Engineer: The target is a type II toxin-antitoxin system RelE/ParE family toxin from Bacteroidota.

Target sequence: MIVSFGHKGLKSFFEKGDSKRLNSSHVEKIRNILARLSSAKDLRDMNYPGSNLHPLKKPPFRGFYSVNVSGNYRIVFRFENGDAYDVDYLDTH

Starting nanobody, numbered sequentially: QVQLVESGGALVQPGGSLRLSCAASGFTVDEYSMRWYRQAPGKEREWVAGMFADNGGTSYEDSVKGRFTISRDDARNTVYLQMNSLKPEDTAVYYCNVNTLRNYWGQGTQVTVSS

The two are predicted to dock like this:
Amino acid sequence: MIVSFGHKGLKSFFEKGDSKRLNSSHVEKIRNILARLSSAKDLRDMNYPGSNLHPLKKPPFRGFYSVNVSGNYRIVFRFENGDAYDVDYLDTH
Amino acid sequence: QVQLVESGGALVQPGGSLRLSCAASGFTVDEYSMRWYRQAPGKEREWVAGMFADNGGTSYEDSVKGRFTISRDDARNTVYLQMNSLKPEDTAVYYCNVNTLRNYWGQGTQVTVSS
């Protein structure tokens, strides 16, 4: 279950379907990522082809995991006991 | 169009205090996680402090914890960094950062801690 967000555009999209604060070319990919993350029982459920799931080691994201959206964009999150926290949408460039 | 404008950087003596401001436009400061970074000469930019959008929770780099406080004023659409007990190693250009549709940075404000 997704418990909290670091990005209001991502929160509005997940809760209300409002995509106006997301890159339009990413919307379908983000929808699929959030659906997967919301139903994930185990972190391994996020290790699907193309995700490039990996832990982040540097602050402010120490203890977070990253999956690819497209190009330099990532969805990052903390994950504990089937729940995702502080889910964020980052341009890494 | 997102814009971040830092201000408040100055020359201060060790042990002094300073408050930095980051005026934001193009979004409201409660919509996205807001962060302060700094870059000393010859070093990589490093994260200093952050505030989460959802609940306003705060986090700090270990070397500034207990000395620096991030806060925001939603009415002024501004984020602050209160810096107390300043040390020479705090000397850097301080940047405000937000990731909205893109990763945005302000132009920076210079803080110099020297006797």

Analyst: All structures and effects on binding here are computed, not measured.

Engineer: What does F52Y in CDR2 do in the first round?

Analyst: It is predicted to be beneficial and is kept. Either ring rests against the target's Asp86, and the binder's Asp54 gains packing against target Lys11. The added hydroxyl has no evident partner that would explain the gain.

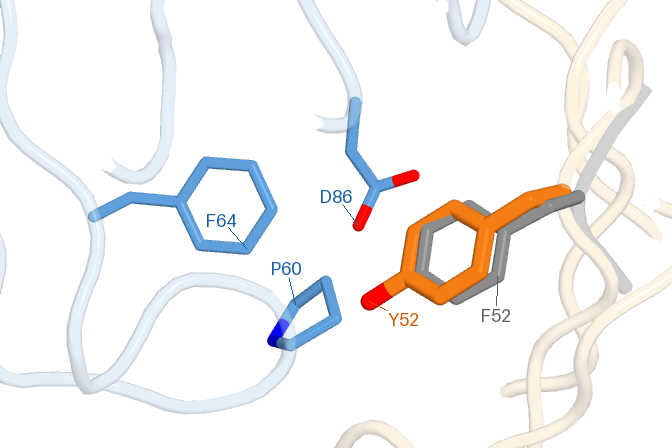
F52Y, with the old side chain gray, the new one orange, and target Pro60, Phe64 and Asp86 blue. Each close-up shows one of several predicted models, with close polar atoms joined by dashes; some don't hold up in repeat predictions, and the text doesn't count them.

Engineer: And adding E31D in CDR1?

Analyst: That is computed to be favorable and carries forward. The backbone hydrogen bond and packing with target Lys8 persist, while the salt bridge moves from target Arg21 to Lys8. Binder Asp54 loses its new packing. The shorter acid may fit better beside Lys8.

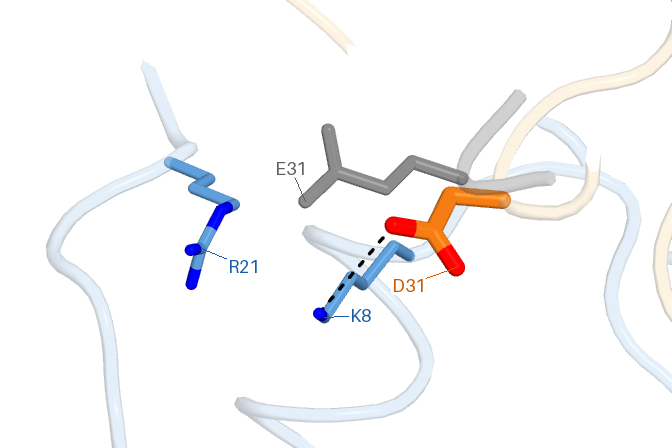
E31D with target Lys8 and Arg21.

Engineer: What about Y32M next door?

Analyst: It is predicted to diminish binding sharply. Tyrosine lies against target His7 and Lys8, whereas the methionine variant has no reliable modelled placement. A flexible chain may be a poor substitute for the flat ring.

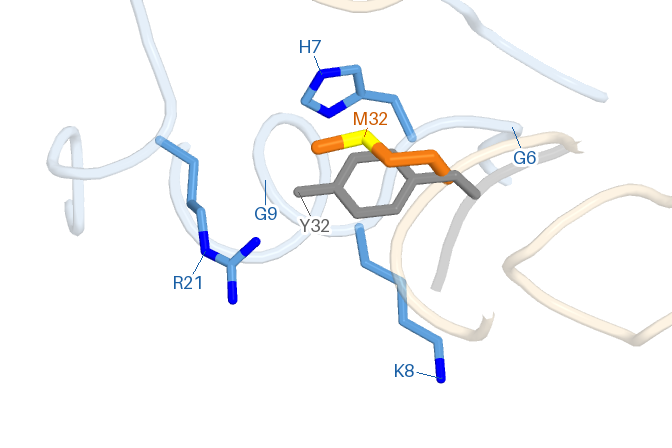
Y32M with target His7, Lys8 and their neighbors.

Engineer: How does N99P in CDR3 fare?

Analyst: It is computed to be highly unfavorable. Asparagine touches target Leu90 and hydrogen-bonds to the backbone of Asp91. Proline cannot donate such a bond and constrains the loop, which may be why no convincing complex emerges.

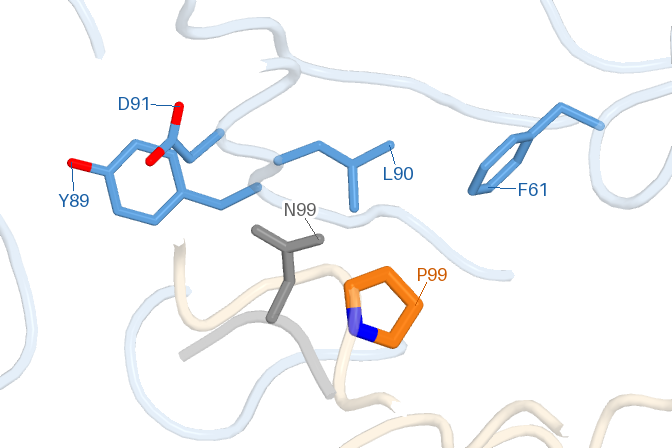
N99P laid onto the earlier design's pose, with target Tyr89, Leu90 and Asp91.

Engineer: What happens with R35Y in CDR1?

Analyst: This mutation is predicted to stabilize the complex and joins the best design so far. Tyrosine keeps arginine's contacts with target Pro60 and Phe61 but gives up the salt bridge to Asp88. Binder Asp31 also loses its bridge to target Lys8, and binder Tyr52 a contact with target Phe64. An aromatic ring plausibly suits the nonpolar proline and phenylalanine well enough to outweigh those losses.

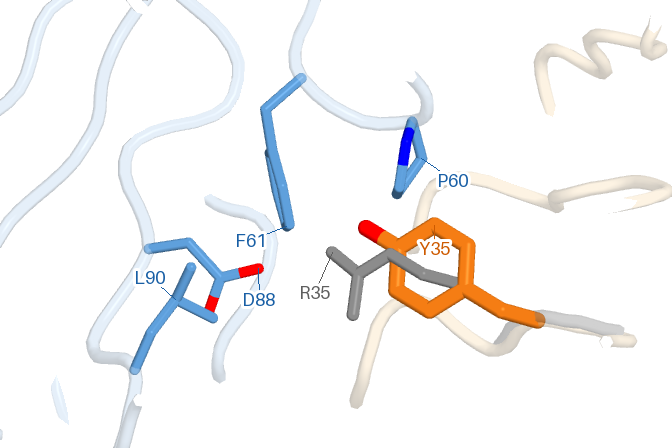
R35Y with target Pro60, Phe61, Asp88 and Leu90.

Engineer: And T100V in CDR3?

Analyst: It is predicted to be strongly deleterious. Threonine bonds to target His7 through its backbone, and the valine variant cannot be placed with confidence. The two are similar in shape, so the hydroxyl may help organize the loop, though the contacts don't show this.

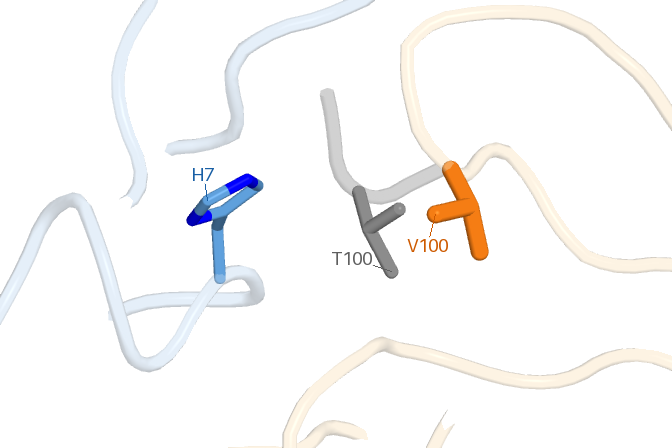
T100V with target His7.

Engineer: What about D54H/N99L, spanning CDR2 and CDR3?

Analyst: Together they are predicted to destabilize the complex severely. Binder Asp54 touches target Ser4 and Phe5, bonds to the Phe5 backbone and pairs with Lys11. Histidine removes its negative charge, while leucine removes the amide that bonds to target Asp91. No dependable arrangement results, and neither mutation can be blamed alone.

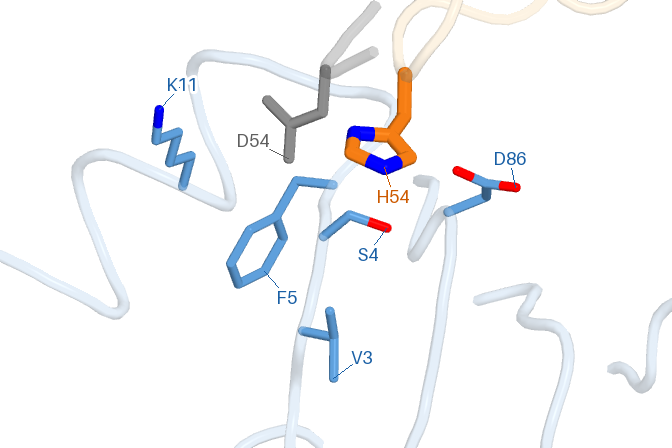
D54H with target Ser4, Phe5 and Lys11.

Engineer: What does T100R do?

Analyst: It is computed to be very unfavorable. With no trustworthy model, the fate of the backbone bond to target His7 is unclear. A long, charged side chain may disturb the loop shape that threonine supports.

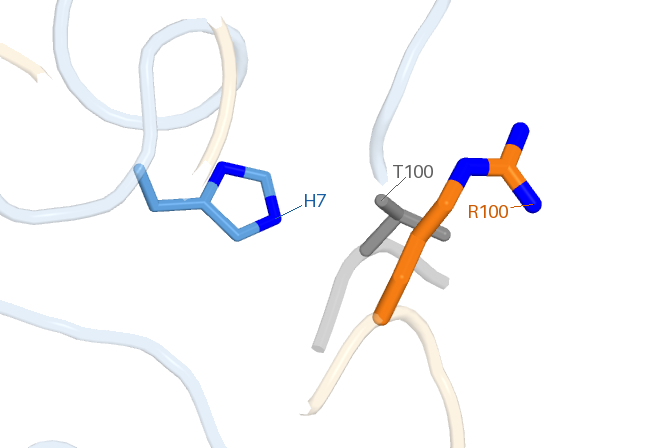
T100R with target His7.

Engineer: How about S33Y/D54S, in CDR1 and CDR2?

Analyst: The pair is predicted to boost binding, and both are kept. Binder Tyr33 retains serine's backbone bond to target Gly6, adds packing against Gly6 and Asp86, and hydrogen-bonds to Asp86. Binder Ser54 only grazes target Phe5, giving up aspartate's hydrogen bond and salt bridge. Elsewhere, binder Asn103 gains a backbone bond to target Asp91, and binder Ala53 loses contact with Gly6. The tyrosine's contacts may drive the gain, but this round doesn't separate the two mutations.

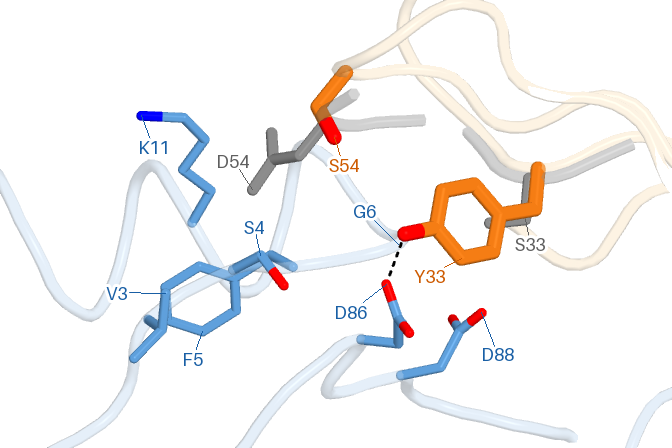
S33Y/D54S with target Phe5, Gly6, Lys11 and Asp86.

Engineer: What comes of L101H in CDR3?

Analyst: It is predicted to diminish binding greatly. Leucine nestles against target Arg21, Leu22 and Asn23, with its backbone bonding to Asn23 and Tyr73. Histidine keeps only the Leu22 contact, suggesting that a polar ring fits poorly and shifts the backbone.

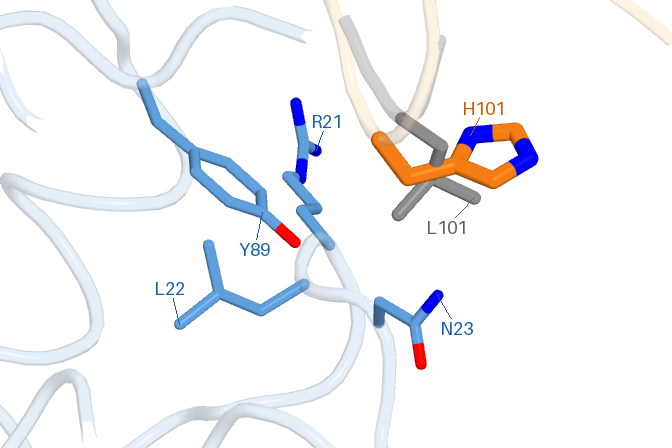
L101H with target Arg21, Leu22, Asn23 and Tyr89.

Engineer: And Y33H?

Analyst: That is predicted to be deleterious, so tyrosine stays. Histidine preserves the backbone bond to target Gly6 and the packing against Gly6 and Asp86, but not the hydrogen bond to Asp86. It probably lacks the reach of tyrosine's hydroxyl.

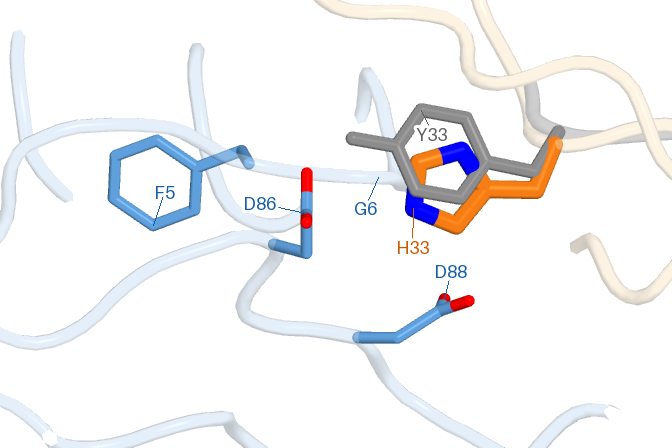
Y33H with target Gly6 and Asp86.

Engineer: What about N103L in CDR3?

Analyst: It is predicted to destabilize the complex markedly. Asparagine sits against target Asp91 and bonds to it through the binder's backbone, while leucine yields no credible binding geometry. A greasy side chain may be ill suited beside that carboxylate.

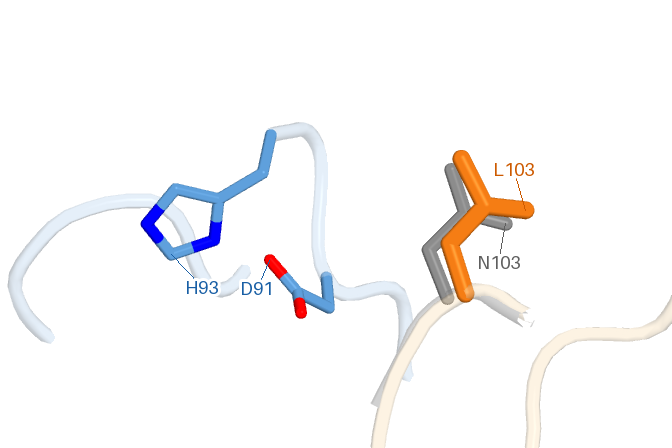
N103L with target Asp91 and His93.

Engineer: How does N99H compare with the best design so far?

Analyst: It is computed to be strongly unfavorable. Histidine still touches target Leu90 but loses the hydrogen bond to the Asp91 backbone. The site seems to need the particular geometry of asparagine's amide, since another polar group does not suffice.

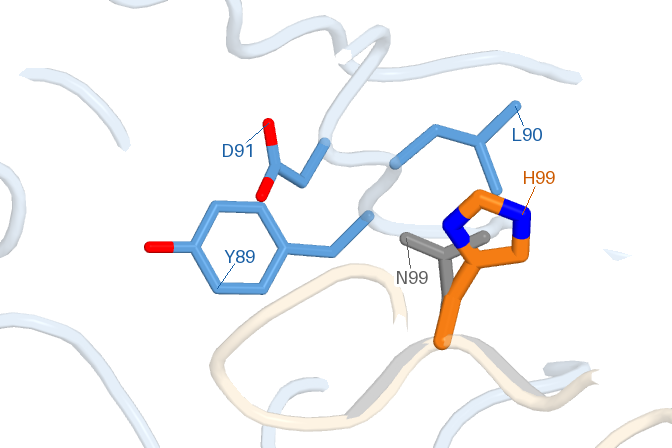
N99H with target Tyr89, Leu90 and Asp91.

Engineer: And Y32F?

Analyst: This is predicted to be highly deleterious. Phenylalanine keeps the contact with target His7 but loses the one with Lys8. Only the hydroxyl differs, so it may extend or position the ring, although no hydrogen bond from it to the target is modelled.

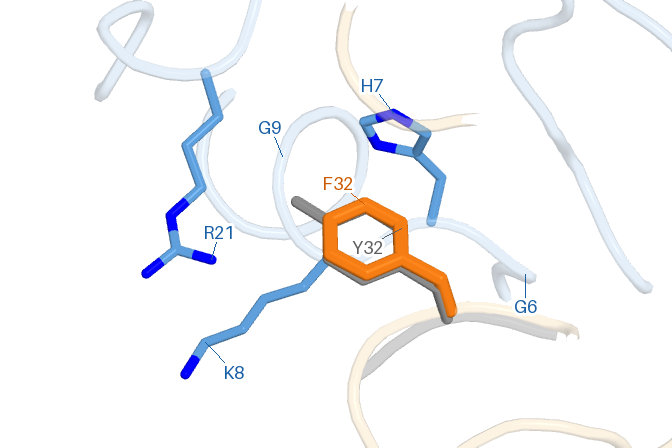
Y32F with target His7, Lys8 and their neighbors.

Engineer: What does the reversal D31E do in the current background?

Analyst: It is predicted to diminish binding, and aspartate remains. Glutamate keeps the backbone bond and packing with target Lys8 and adds salt bridges to Lys8 and Arg21, but binder Tyr32 loses its contact with Lys8. That packing may be worth more than the extra charge pairs.

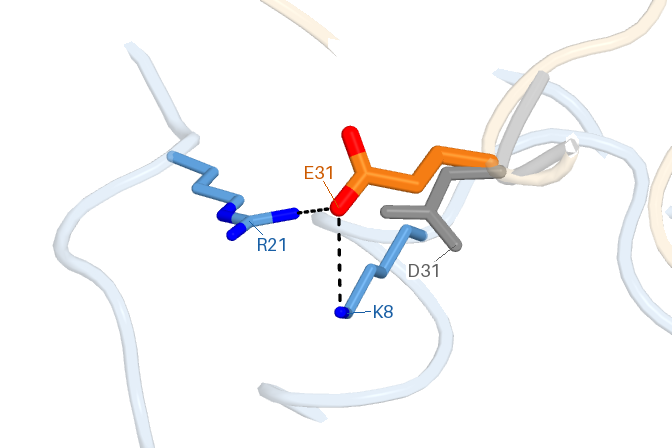
D31E with target Lys8 and Arg21.

Engineer: How does Y33F/T100S turn out?

Analyst: The combination is computed to be very unfavorable. Phenylalanine lacks the hydroxyl that bonds to target Asp86, and serine removes a methyl from the residue whose backbone bonds to target His7. The complex is too uncertain to interpret, and the two effects cannot be separated.

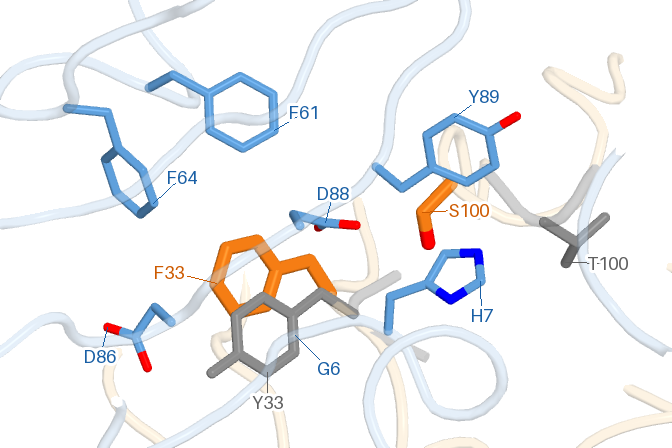
Y33F/T100S with target Gly6, His7 and Asp86.

Engineer: What about L101A?

Analyst: It is predicted to destabilize the complex greatly. No reliable placement is found, and alanine is probably too small to cover target Arg21, Leu22 and Asn23 as leucine does.

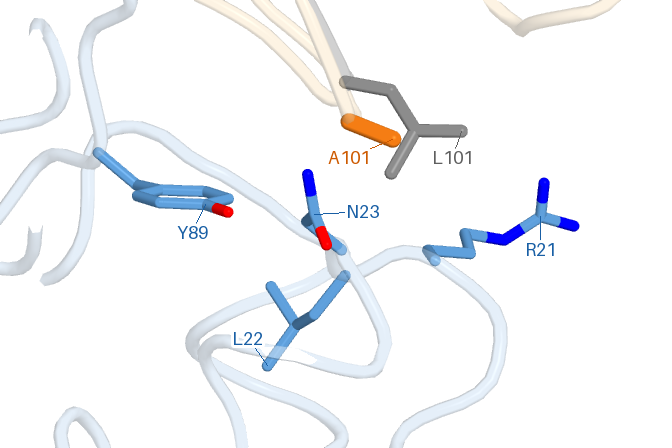
L101A with target Arg21, Leu22 and Asn23.

Engineer: And Y32H/N99R?

Analyst: That pair is predicted to be severely deleterious. It replaces both the tyrosine against target His7 and Lys8 and the asparagine against target Leu90 and Asp91, leaving no well-defined complex. Given the earlier single mutations at these positions, either could be responsible.

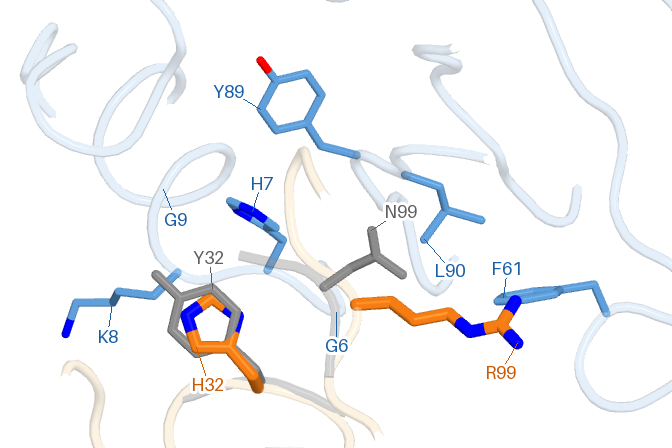
Y32H/N99R laid onto the earlier design's pose, with target His7, Lys8 and Leu90.

Engineer: What does T100Y give?

Analyst: It is predicted to diminish binding steeply. As with valine and arginine, the binder's position is unresolved. Threonine's backbone bond to target His7 doesn't explain such selectivity, so a role in shaping the loop remains an inference.

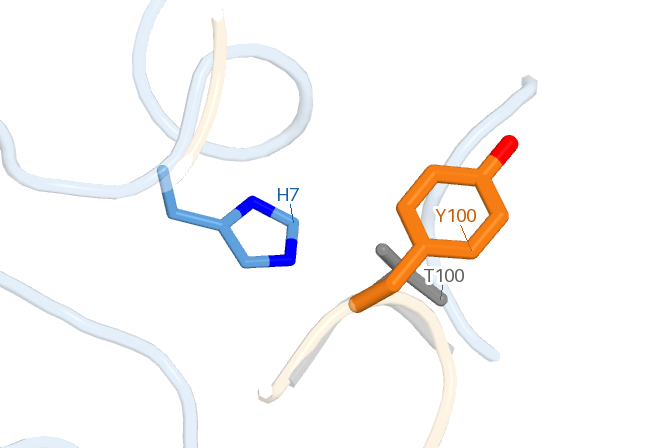
T100Y with target His7.

Engineer: Which design is best overall?

Analyst: The one from round nine, carrying E31D/S33Y/R35Y/F52Y/D54S. Together these are predicted to boost binding greatly over the start, with moderate confidence in the modelled interface.

Its sequence: QVQLVESGGALVQPGGSLRLSCAASGFTVDDYYMYWYRQAPGKEREWVAGMYASNGGTSYEDSVKGRFTISRDDARNTVYLQMNSLKPEDTAVYYCNVNTLRNYWGQGTQVTVSS

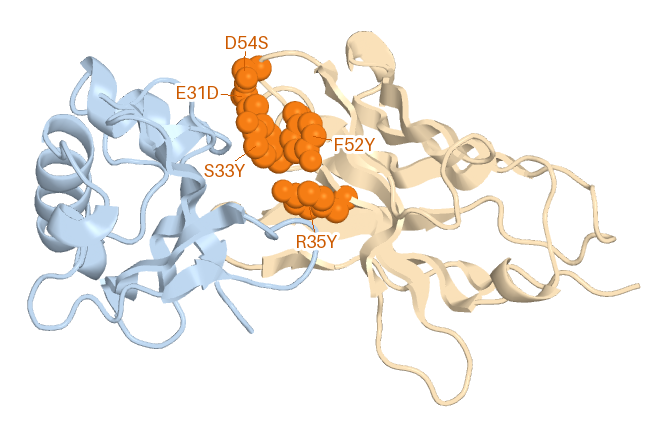
The final complex, with the target pale blue, the binder pale orange and side chains that differ from the start as orange spheres.

Engineer: So what does this target want from a binder?

Analyst: The predictions favor a CDR1 that bonds backbone to backbone with target Gly6 and Lys8. They prefer a short acid at binder position 31 and three tyrosines: Tyr32 against target His7 and Lys8, Tyr33 reaching target Asp86, and Tyr35 on target Pro60 and Phe61. The binder's framework Trp47, never varied, covers target Pro59 and Pro60. CDR2 contributes little direct contact in the end and accommodates Tyr52 and a small Ser54.

In CDR3, they favor keeping the binder's Asn99 and Asn103 beside target Asp91, Thr100 at target His7, and the hydrophobic Leu101 against target Arg21 through Asn23. They argue against replacing these four, removing the hydroxyl from binder Tyr32, or trading close packing for extra salt bridges.